The target is a DUF3805 domain-containing protein from Planctomycetota.

Target sequence: MPATFEALGLKFLYPDNWKIAERASDEGIEGTTFDLPTGGFFSIERARGLASNDELIENIQAAIAKEYGEVEVDPVEMDDALPGEQTVDFRFYYLDLVIVSRLMIARIDDWKFVIQMQAESRDFEANELVMAAILKQIRG

Starting antibody Fv, with VH and VL each numbered sequentially: VH: QVQLVQSGAEVKKPGASVKVSCKASGYTFTDYEIHWVRQAPGQGLEWMGRIFPKSGTTKYAPRLQDRVTMTRDTSTSTVYMELSSLRSEDTAVYYCARFRIYGLSYWGQGTTVTVSS VL: DVVMTQSPLSLPVTLGQPASISCKSSQSLLDISGINYLNWFQQRPGQSPRRLIYEASNRSSGVPDRFSGSGSGTDFTLKISRVEAEDVGVYYCMQQKEFPLTFGQGTRLEIK

The two are predicted to dock like this:
């Protein structure tokens, strides 16, 4: 049975085996992270400041590269993308596993949202349609 | 109705400091950045910096970062801009303006600061 | 810093005639999602600035349709199809792609 998320000015259904992560308090964070049952995560945050989509992507790429080394960056063309939306995949290795991190930037009700799902490549494929369904619900 | 109401005009001597207030109403104060922009007499617009009232996080123009401080009081929905070590070239009208992704949509009425010896 | 250059700096116009203001940036304001981070402002005499155009081409609420913005990357234009007396003032472009935010020098529109 799906669970309901209702916060950040958003409402959507998600799998009830995804667990909302409790994290250490960090002032000014406006977002939620879900732990996937297989070890990955899904997160949604309201973006801060003036960072352009390019700057957001570059910062995330740099953070991944610093932690994991080489990262492959691939723009993803979405058939139903709205103006100002953007999707980028990051691919890198962790302990000999191929990790996929998909970043989606969207504009909803005068907010910019940064939506990310990261998992081992097979787990990512298993959850890719769930991420798409969540995005469709967020758009309305 | 969104409103930004600024404090009144100030006259200061060189070397002093000035603190200008900007009181917000008509919207959720903590959801929007407040930016400060100044305009010297007969001149164009110069961006000074911004504050995000929810966290108090700031970003300042590099040319001013040693002299400018922005703070806020969420209980009164008010931001403050303080400029120290004033010089005659700081004589200007100082504006606060509300920002989210579509730019500086609502502006205060302006506060004239005159620095003279 | 991104340098914003406007032309002309002074623009005398006959009532009812079109006006055109150019703004050029020293760096591209276009991101890979197709957004141009360029705004236009109007400042009437004695007033605070007012946003006319955001993201290069979108009119702000309450702005008459005789105002239009166009352009992409480094070259942008504000057009007024038929100048009215209330259009007198100074027009500024501003970029918001990178900190610090920077404005053009302004274009003073006057009725001749």
């Amino acid at each position: 049975m799906p669970a309901t998320f209702e916060a950040l000015g958003l409402k959507f259904l998600y799998p009830d085996n995804w667990k909302i992560a409790e994290r250490a308090s960090d002032e000014g964070i406006e977002g939620t992270t879900f732990d996937l049952p297989t070890g990955g995560f899904f997160s949604i945050e309201r973006a801060r400041g003036l960072a352009s989509n390019d700057e957001l992507i570059e910062n995330i790429q740099a953070a991944i590269a610093k932690e994991y080394g080489e990262v492959e960056v691939d723009p993803v063309e979405m058939d139903d993308a709205l103006p100002g939306e953007q999707t980028v995949d990051f691919r890198f290795y962790y302990l000999d596993l191929v990790i996929v991190s998909r970043l989606m930037i969207a504009r909803i009700d005068d907010w910019k949202f940064v939506i990310q799902m990261q998992a081992e490549s097979r787990d990512f494929e298993a959850n890719e349609l769930v991420m798409a369904a969540i995005l469709k619900q967020i758009r309305g | 109705q969104v409103q930004l109401v600024q404090s009144g005009a100030e006259v200061k001597k060189p070397g002093a400091s000035v603190k200008v207030s900007c009181k917000a109403s008509g919207y959720t104060f903590t959801d929007y950045e407040i930016h400060w922009v100044r305009q010297a007499p007969g001149q164009g617009l110069e961006w000074m910096g911004r504050i995000f009232p929810k966290s108090g996080t700031t970003k300042y123009a590099p040319r001013l970062q040693d002299r400018v401080t922005m703070t806020r009081d969420t209980s009164t929905s008010t931001v403050y801009m303080e400029l120290s070590s004033l010089r005659s070239e700081d004589t200007a009208v100082y504006y606060c303006a509300r920002f989210r992704i579509y730019g500086l949509s609502y502006w205060g009425q302006g506060t004239t600061v005159t620095v003279s010896s | 810093d991104v340098v914003m250059t406007q032309s002309p700096l002074s623009l005398p116009v006959t009532l009812g005639q079109p006006a055109s203001i150019s703004c050029k940036s020293s760096q591209s304001l276009l991101d890979i999602s197709g957004i141009n981070y360029l705004n236009w402002f109007q400042q009437r005499p004695g007033q605070s600035p007012r946003r006319l155009i955001y993201e290069a081409s979108n009119r702000s609420s309450g702005v008459p349709d005789r105002f239009s913005g166009s352009g992409s990357g480094t070259d942008f234009t504000l057009k007024i199809s038929r100048v009215e007396a209330e259009d007198v003032g100074v027009y500024y472009c501003m970029q918001q792609k990178e900190f610090p935010l920077t404005f053009g020098q302004g274009t003073r529109l006057e009725i001749k």

All structures and binding outcomes here come from computation, and none has been measured.

## Step 1: VH E33→W

Problem: VH E33, in CDR-H1, rests against target G49 and hydrogen-bonds to its backbone. VH E33→W: keep or toss, binding-wise?

Solution: Toss; predicted binding worsens. The variant cannot be placed reliably on the target. Tryptophan probably forfeits the backbone bond and is too bulky for so close an approach.

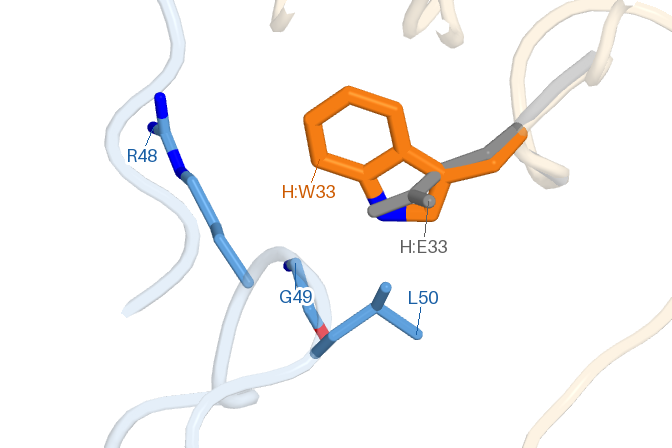
VH E33→W is overlaid on the earlier pose near target R48, G49 and L50, with the old side chain gray, the new one orange and target residues blue. Each close-up shows one of several predicted models, with close polar atoms joined by dashes; some don't hold up in repeat predictions, and the text doesn't count them.

## Step 2: VL Y37→T

Problem: VL Y37, in CDR-L1, lies against target S52. Does the Y37→T variant retain less affinity than the incumbent, the best design so far?

Solution: Yes, it is predicted to retain less. No trustworthy pose emerges, but threonine is likely too short to reach the loop that the ring touches.

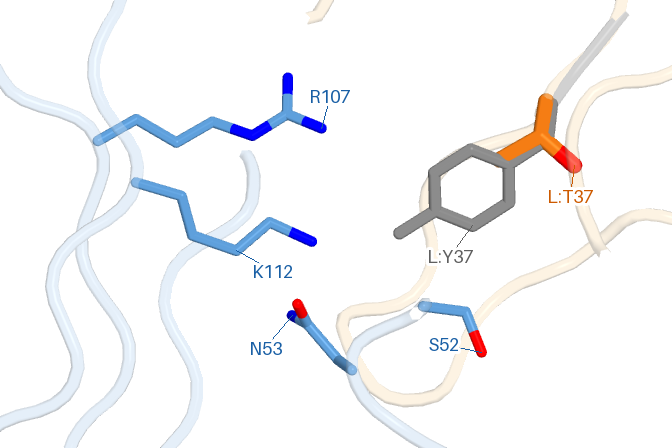
VL Y37→T is overlaid on the earlier pose near target S52, N53, R107 and K112.

## Step 3: VH S55→D

Problem: VH S55, in CDR-H2, only grazes target G28 and R48. Is binding enhanced by S55→D?

Solution: Yes, modelled binding is enhanced, and this variant becomes the incumbent. Aspartate forms a salt bridge with target R48, which seems to outweigh a lost contact between VH I101 and target R107.

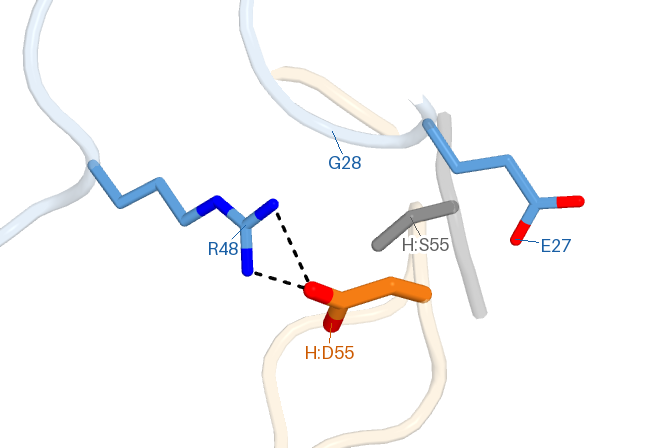
VH S55→D is shown with target E27, G28 and R48.

## Step 4: VH D55→N

Problem: VH D55 now pairs with target R48, and asparagine is its neutral look-alike. D55→N: keep or toss?

Solution: Toss; predicted binding worsens sharply, and the pose becomes uncertain. Since the shape hardly changes, the negative charge is probably what makes aspartate useful here.

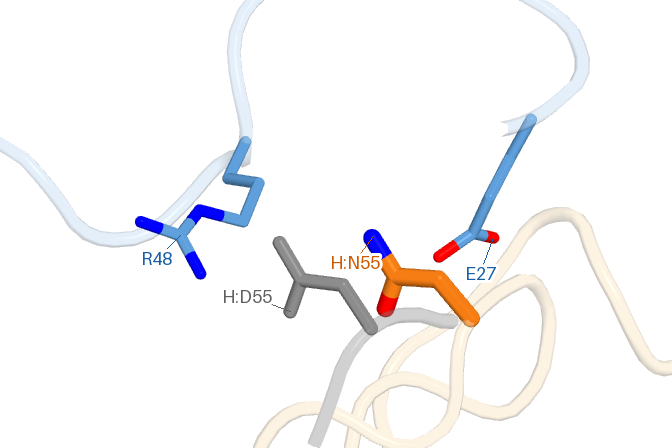
VH D55→N is shown with target E27 and R48.

## Step 5: VL F99→Y

Problem: VL F99, in CDR-L3, touches target L50 in the starting design but has no consistent contact in the incumbent. Does the F99→Y variant retain less affinity?

Solution: No, it is predicted to hold more, and the swap carries forward. Tyrosine sits against target L50 and hydrogen-bonds to its backbone, while VH I101 regains target R107. The added hydroxyl plausibly helps seat the ring.

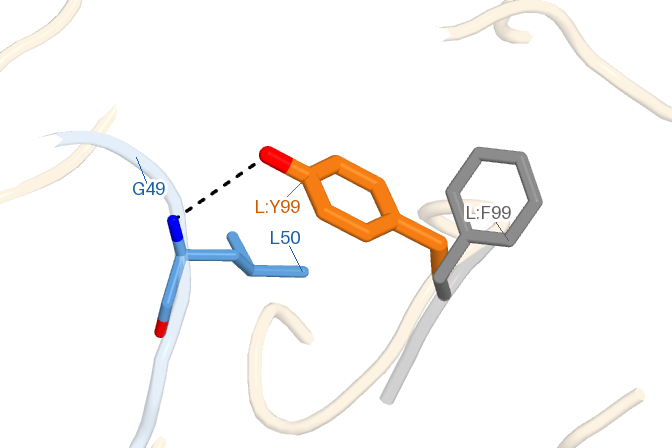
VL F99→Y is shown near target G49 and L50, with the old binder overlaid on the new pose.

## Step 6: VH E33→S

Problem: VH E33 still hydrogen-bonds to the backbone of target G49. Is binding enhanced by the small, polar replacement in E33→S?

Solution: No, computed binding is diminished, so glutamate stays. Serine finds no lasting partner on the target. With both a larger and a smaller residue faring worse, glutamate's reach and ability to accept a hydrogen bond appear to matter.

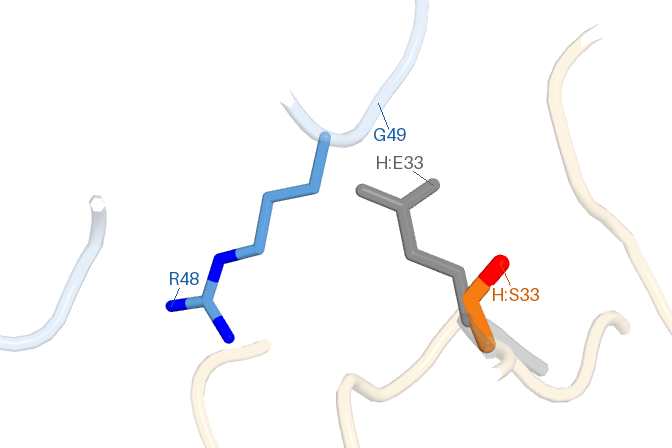
VH E33→S is shown with target R48 and G49.

## Step 7: VH F99→Y

Problem: VH has its own F99, in CDR-H3, pressed against target L50. VH F99→Y: keep or toss?

Solution: Either. Predicted binding is about the same, and the incumbent stands. Tyrosine preserves the L50 contact, suggesting that the ring is what counts. Elsewhere, VH Y32 gains a hydrogen bond and VH R100 a salt bridge to target D110, and VH Y102 bonds to the backbone of target D109, all without evident benefit.

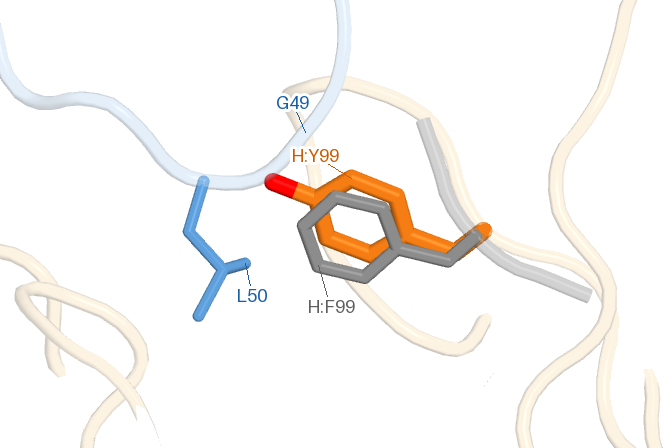
VH F99→Y is shown with target G49 and L50.

## Step 8: VL I32→S

Problem: VL I32, in CDR-L1, leans on target D54 and Q86, and its backbone hydrogen-bonds to D54. Does the I32→S variant retain less affinity than the incumbent?

Solution: No, it holds more in the prediction and takes over as incumbent. Serine keeps the backbone bond and adds side-chain hydrogen bonds to D54 and Q86, so a hydroxyl seems to suit this polar patch better than a hydrocarbon.

Other contacts shift too. VH R100 gains a salt bridge to target D110, VL K97 loses its contact with target S52 and its salt bridge to D54, and VL Y99 loses its bond to the target L50 backbone.

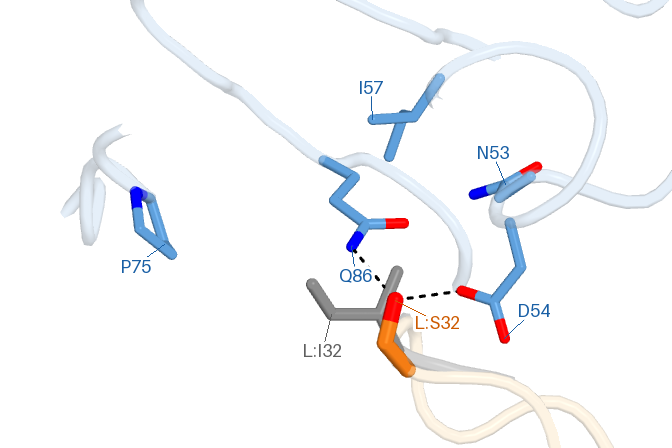
VL I32→S is shown with target N53, D54, I57, P75 and Q86.

## Step 9: VL K97→L

Problem: VL K97, in CDR-L3, now merely brushes target L50. Is binding enhanced by K97→L?

Solution: Yes, predicted binding is enhanced, and the swap joins the incumbent. Leucine only skims target L50 and S52, while VH I101 picks up a contact with target K112. The direct contacts explain little; removing a charge left unpaired beside hydrophobic L50 may be the benefit.

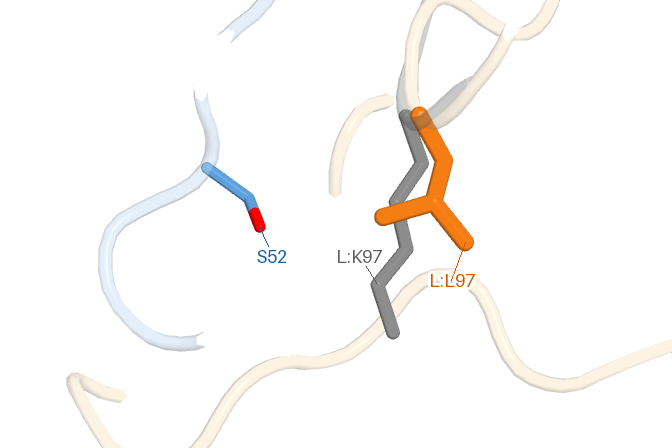
VL K97→L is shown with target S52.

## Step 10: VL Y99→F

Problem: VL Y99 still rests on target L50, though without its earlier hydrogen bond. Reverting with Y99→F: keep or toss?

Solution: Toss; modelled binding worsens. Phenylalanine also contacts L50, but a hydrogen bond between VH T57 and target R48 disappears. The hydroxyl may help position this target loop indirectly, although the local contacts do not show how.

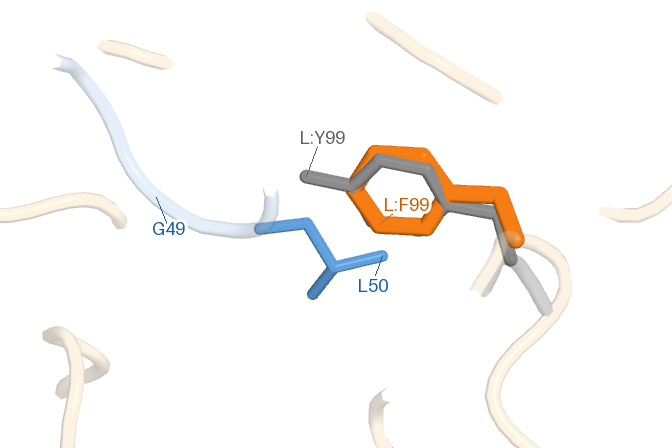
VL Y99→F is shown with target G49 and L50.

## Step 11: VH Y32→R

Problem: VH Y32, in CDR-H1, touches target D110 and hydrogen-bonds to it. Does the Y32→R variant, with a positive charge near that acid, retain less affinity?

Solution: Yes, it is predicted to retain far less, and tyrosine stays. Arginine bonds to the D110 backbone and lies against target W111, but forms no salt bridge. VH R100 loses its own hold on that backbone and on W111, and VH E33 loses its bond to target G49, though VL Q96 gains contact with target L50. The newcomer probably competes with VH R100 and unsettles the wider interface.

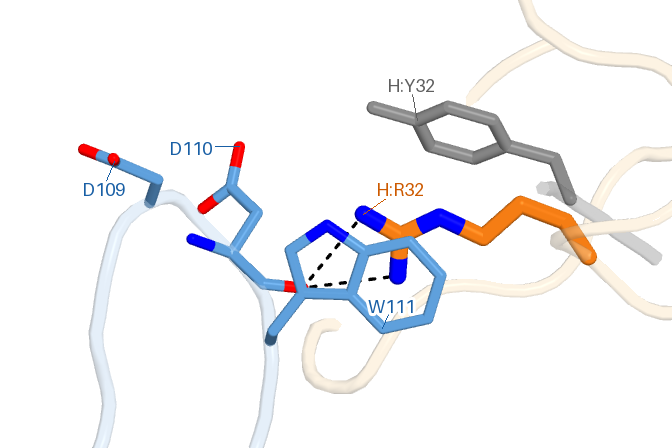
VH Y32→R is shown with target D109, D110 and W111.

## Step 12: VL L97→Y

Problem: VL L97 makes only glancing contact with target L50 and S52. Is binding enhanced by the larger side chain in L97→Y?

Solution: No, expected binding is diminished, so leucine remains. Tyrosine grazes target L50, S52 and D54 without settling on any. VH T57 loses its bond to target R48 and VH I101 its contact with target K112, although VL D31 no longer sits near the like-charged target D54. The extra bulk may nudge the partners out of alignment.

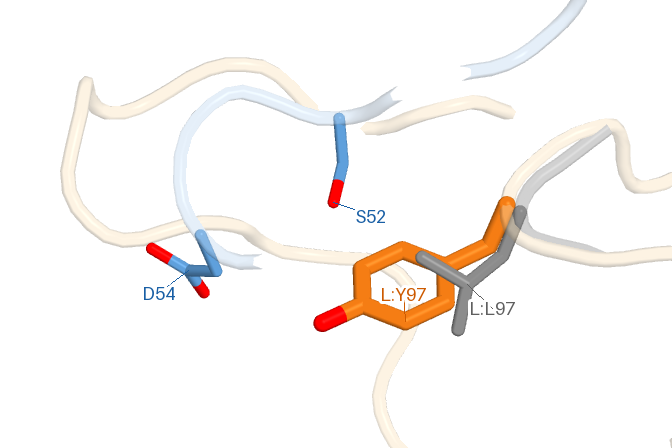
VL L97→Y is shown with target S52 and D54.

## Step 13: VL L101→N

Problem: VL L101, in CDR-L3, nestles against target L50. Asparagine is similar in size but polar. L101→N: keep or toss?

Solution: Toss; predicted binding worsens greatly, with no dependable model of the complex. An amide here would probably shed water without finding a hydrogen-bond partner on the target's leucine side chain.

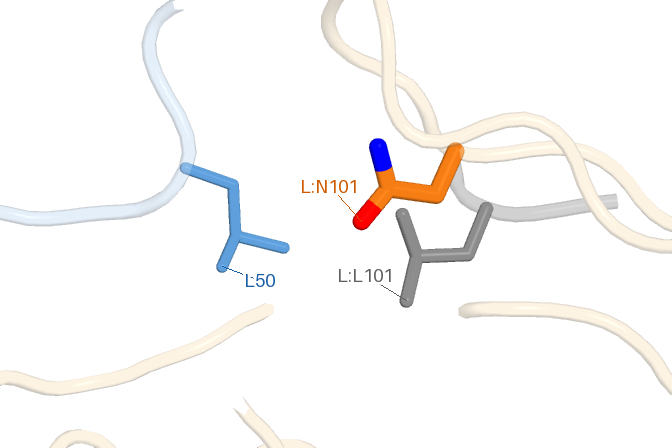
VL L101→N is shown with target L50.

## Step 14: VH R100→I

Problem: VH R100, in CDR-H3, lies along target D110 and W111, forming both a salt bridge and a hydrogen bond to the backbone at D110. Does the R100→I variant retain less affinity?

Solution: No, it is predicted to retain about the same, and the incumbent is unchanged. Isoleucine keeps only the packing against D110. VH I101 loses target K112 and VH Y102 loses D110, but VH Y32 now meets W111 and the VH I101 backbone bonds to the D110 backbone. These gains may offset the losses.

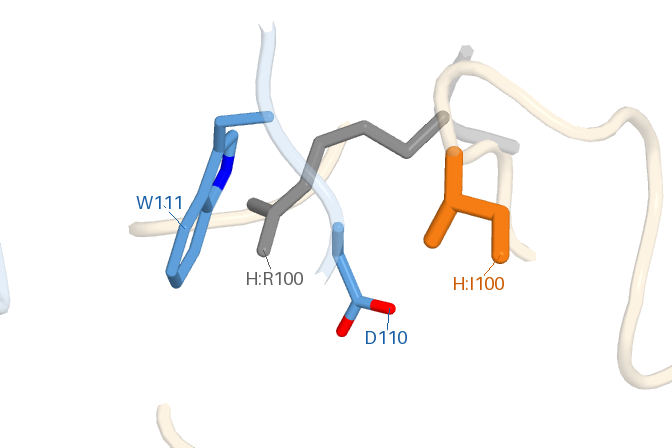
VH R100→I is shown with target D110 and W111.

## What the target wants

The best design is the incumbent from step 9, carrying VH S55→D with VL I32→S, K97→L and F99→Y. It is predicted to bind far better than the start, and its interface is modelled with confidence.

Final sequence: VH: QVQLVQSGAEVKKPGASVKVSCKASGYTFTDYEIHWVRQAPGQGLEWMGRIFPKDGTTKYAPRLQDRVTMTRDTSTSTVYMELSSLRSEDTAVYYCARFRIYGLSYWGQGTTVTVSS VL: DVVMTQSPLSLPVTLGQPASISCKSSQSLLDSSGINYLNWFQQRPGQSPRRLIYEASNRSSGVPDRFSGSGSGTDFTLKISRVEAEDVGVYYCMQQLEYPLTFGQGTRLEIK

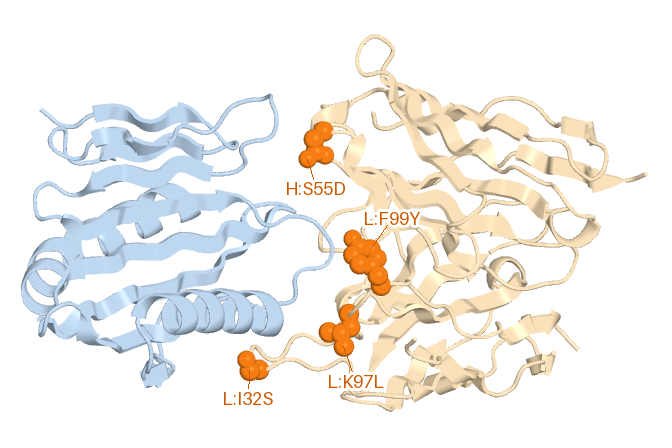
The final complex is shown with the target pale blue, the binder pale orange and the side chains that differ from the start as orange spheres.

The predictions favor hydrophobic cover for target L50: leucine at VL 101, either phenylalanine or tyrosine at VH 99, and tyrosine over phenylalanine at VL 99. Nearby, VL 97 does better with leucine than with tyrosine or an unpaired lysine, and VL 37 prefers tyrosine to threonine against target S52.

Around that cluster, they favor well-placed polar groups: glutamate at VH 33 for the target G49 backbone, aspartate at VH 55 for target R48, and serine at VL 32 for target D54 and Q86. Facing target D110, tyrosine suits VH 32, while VH 100 accepts arginine or isoleucine.

The changes most worth avoiding, by their predicted cost, are neutralizing VH D55, making VL L101 polar, and placing an arginine at VH 32 alongside VH R100.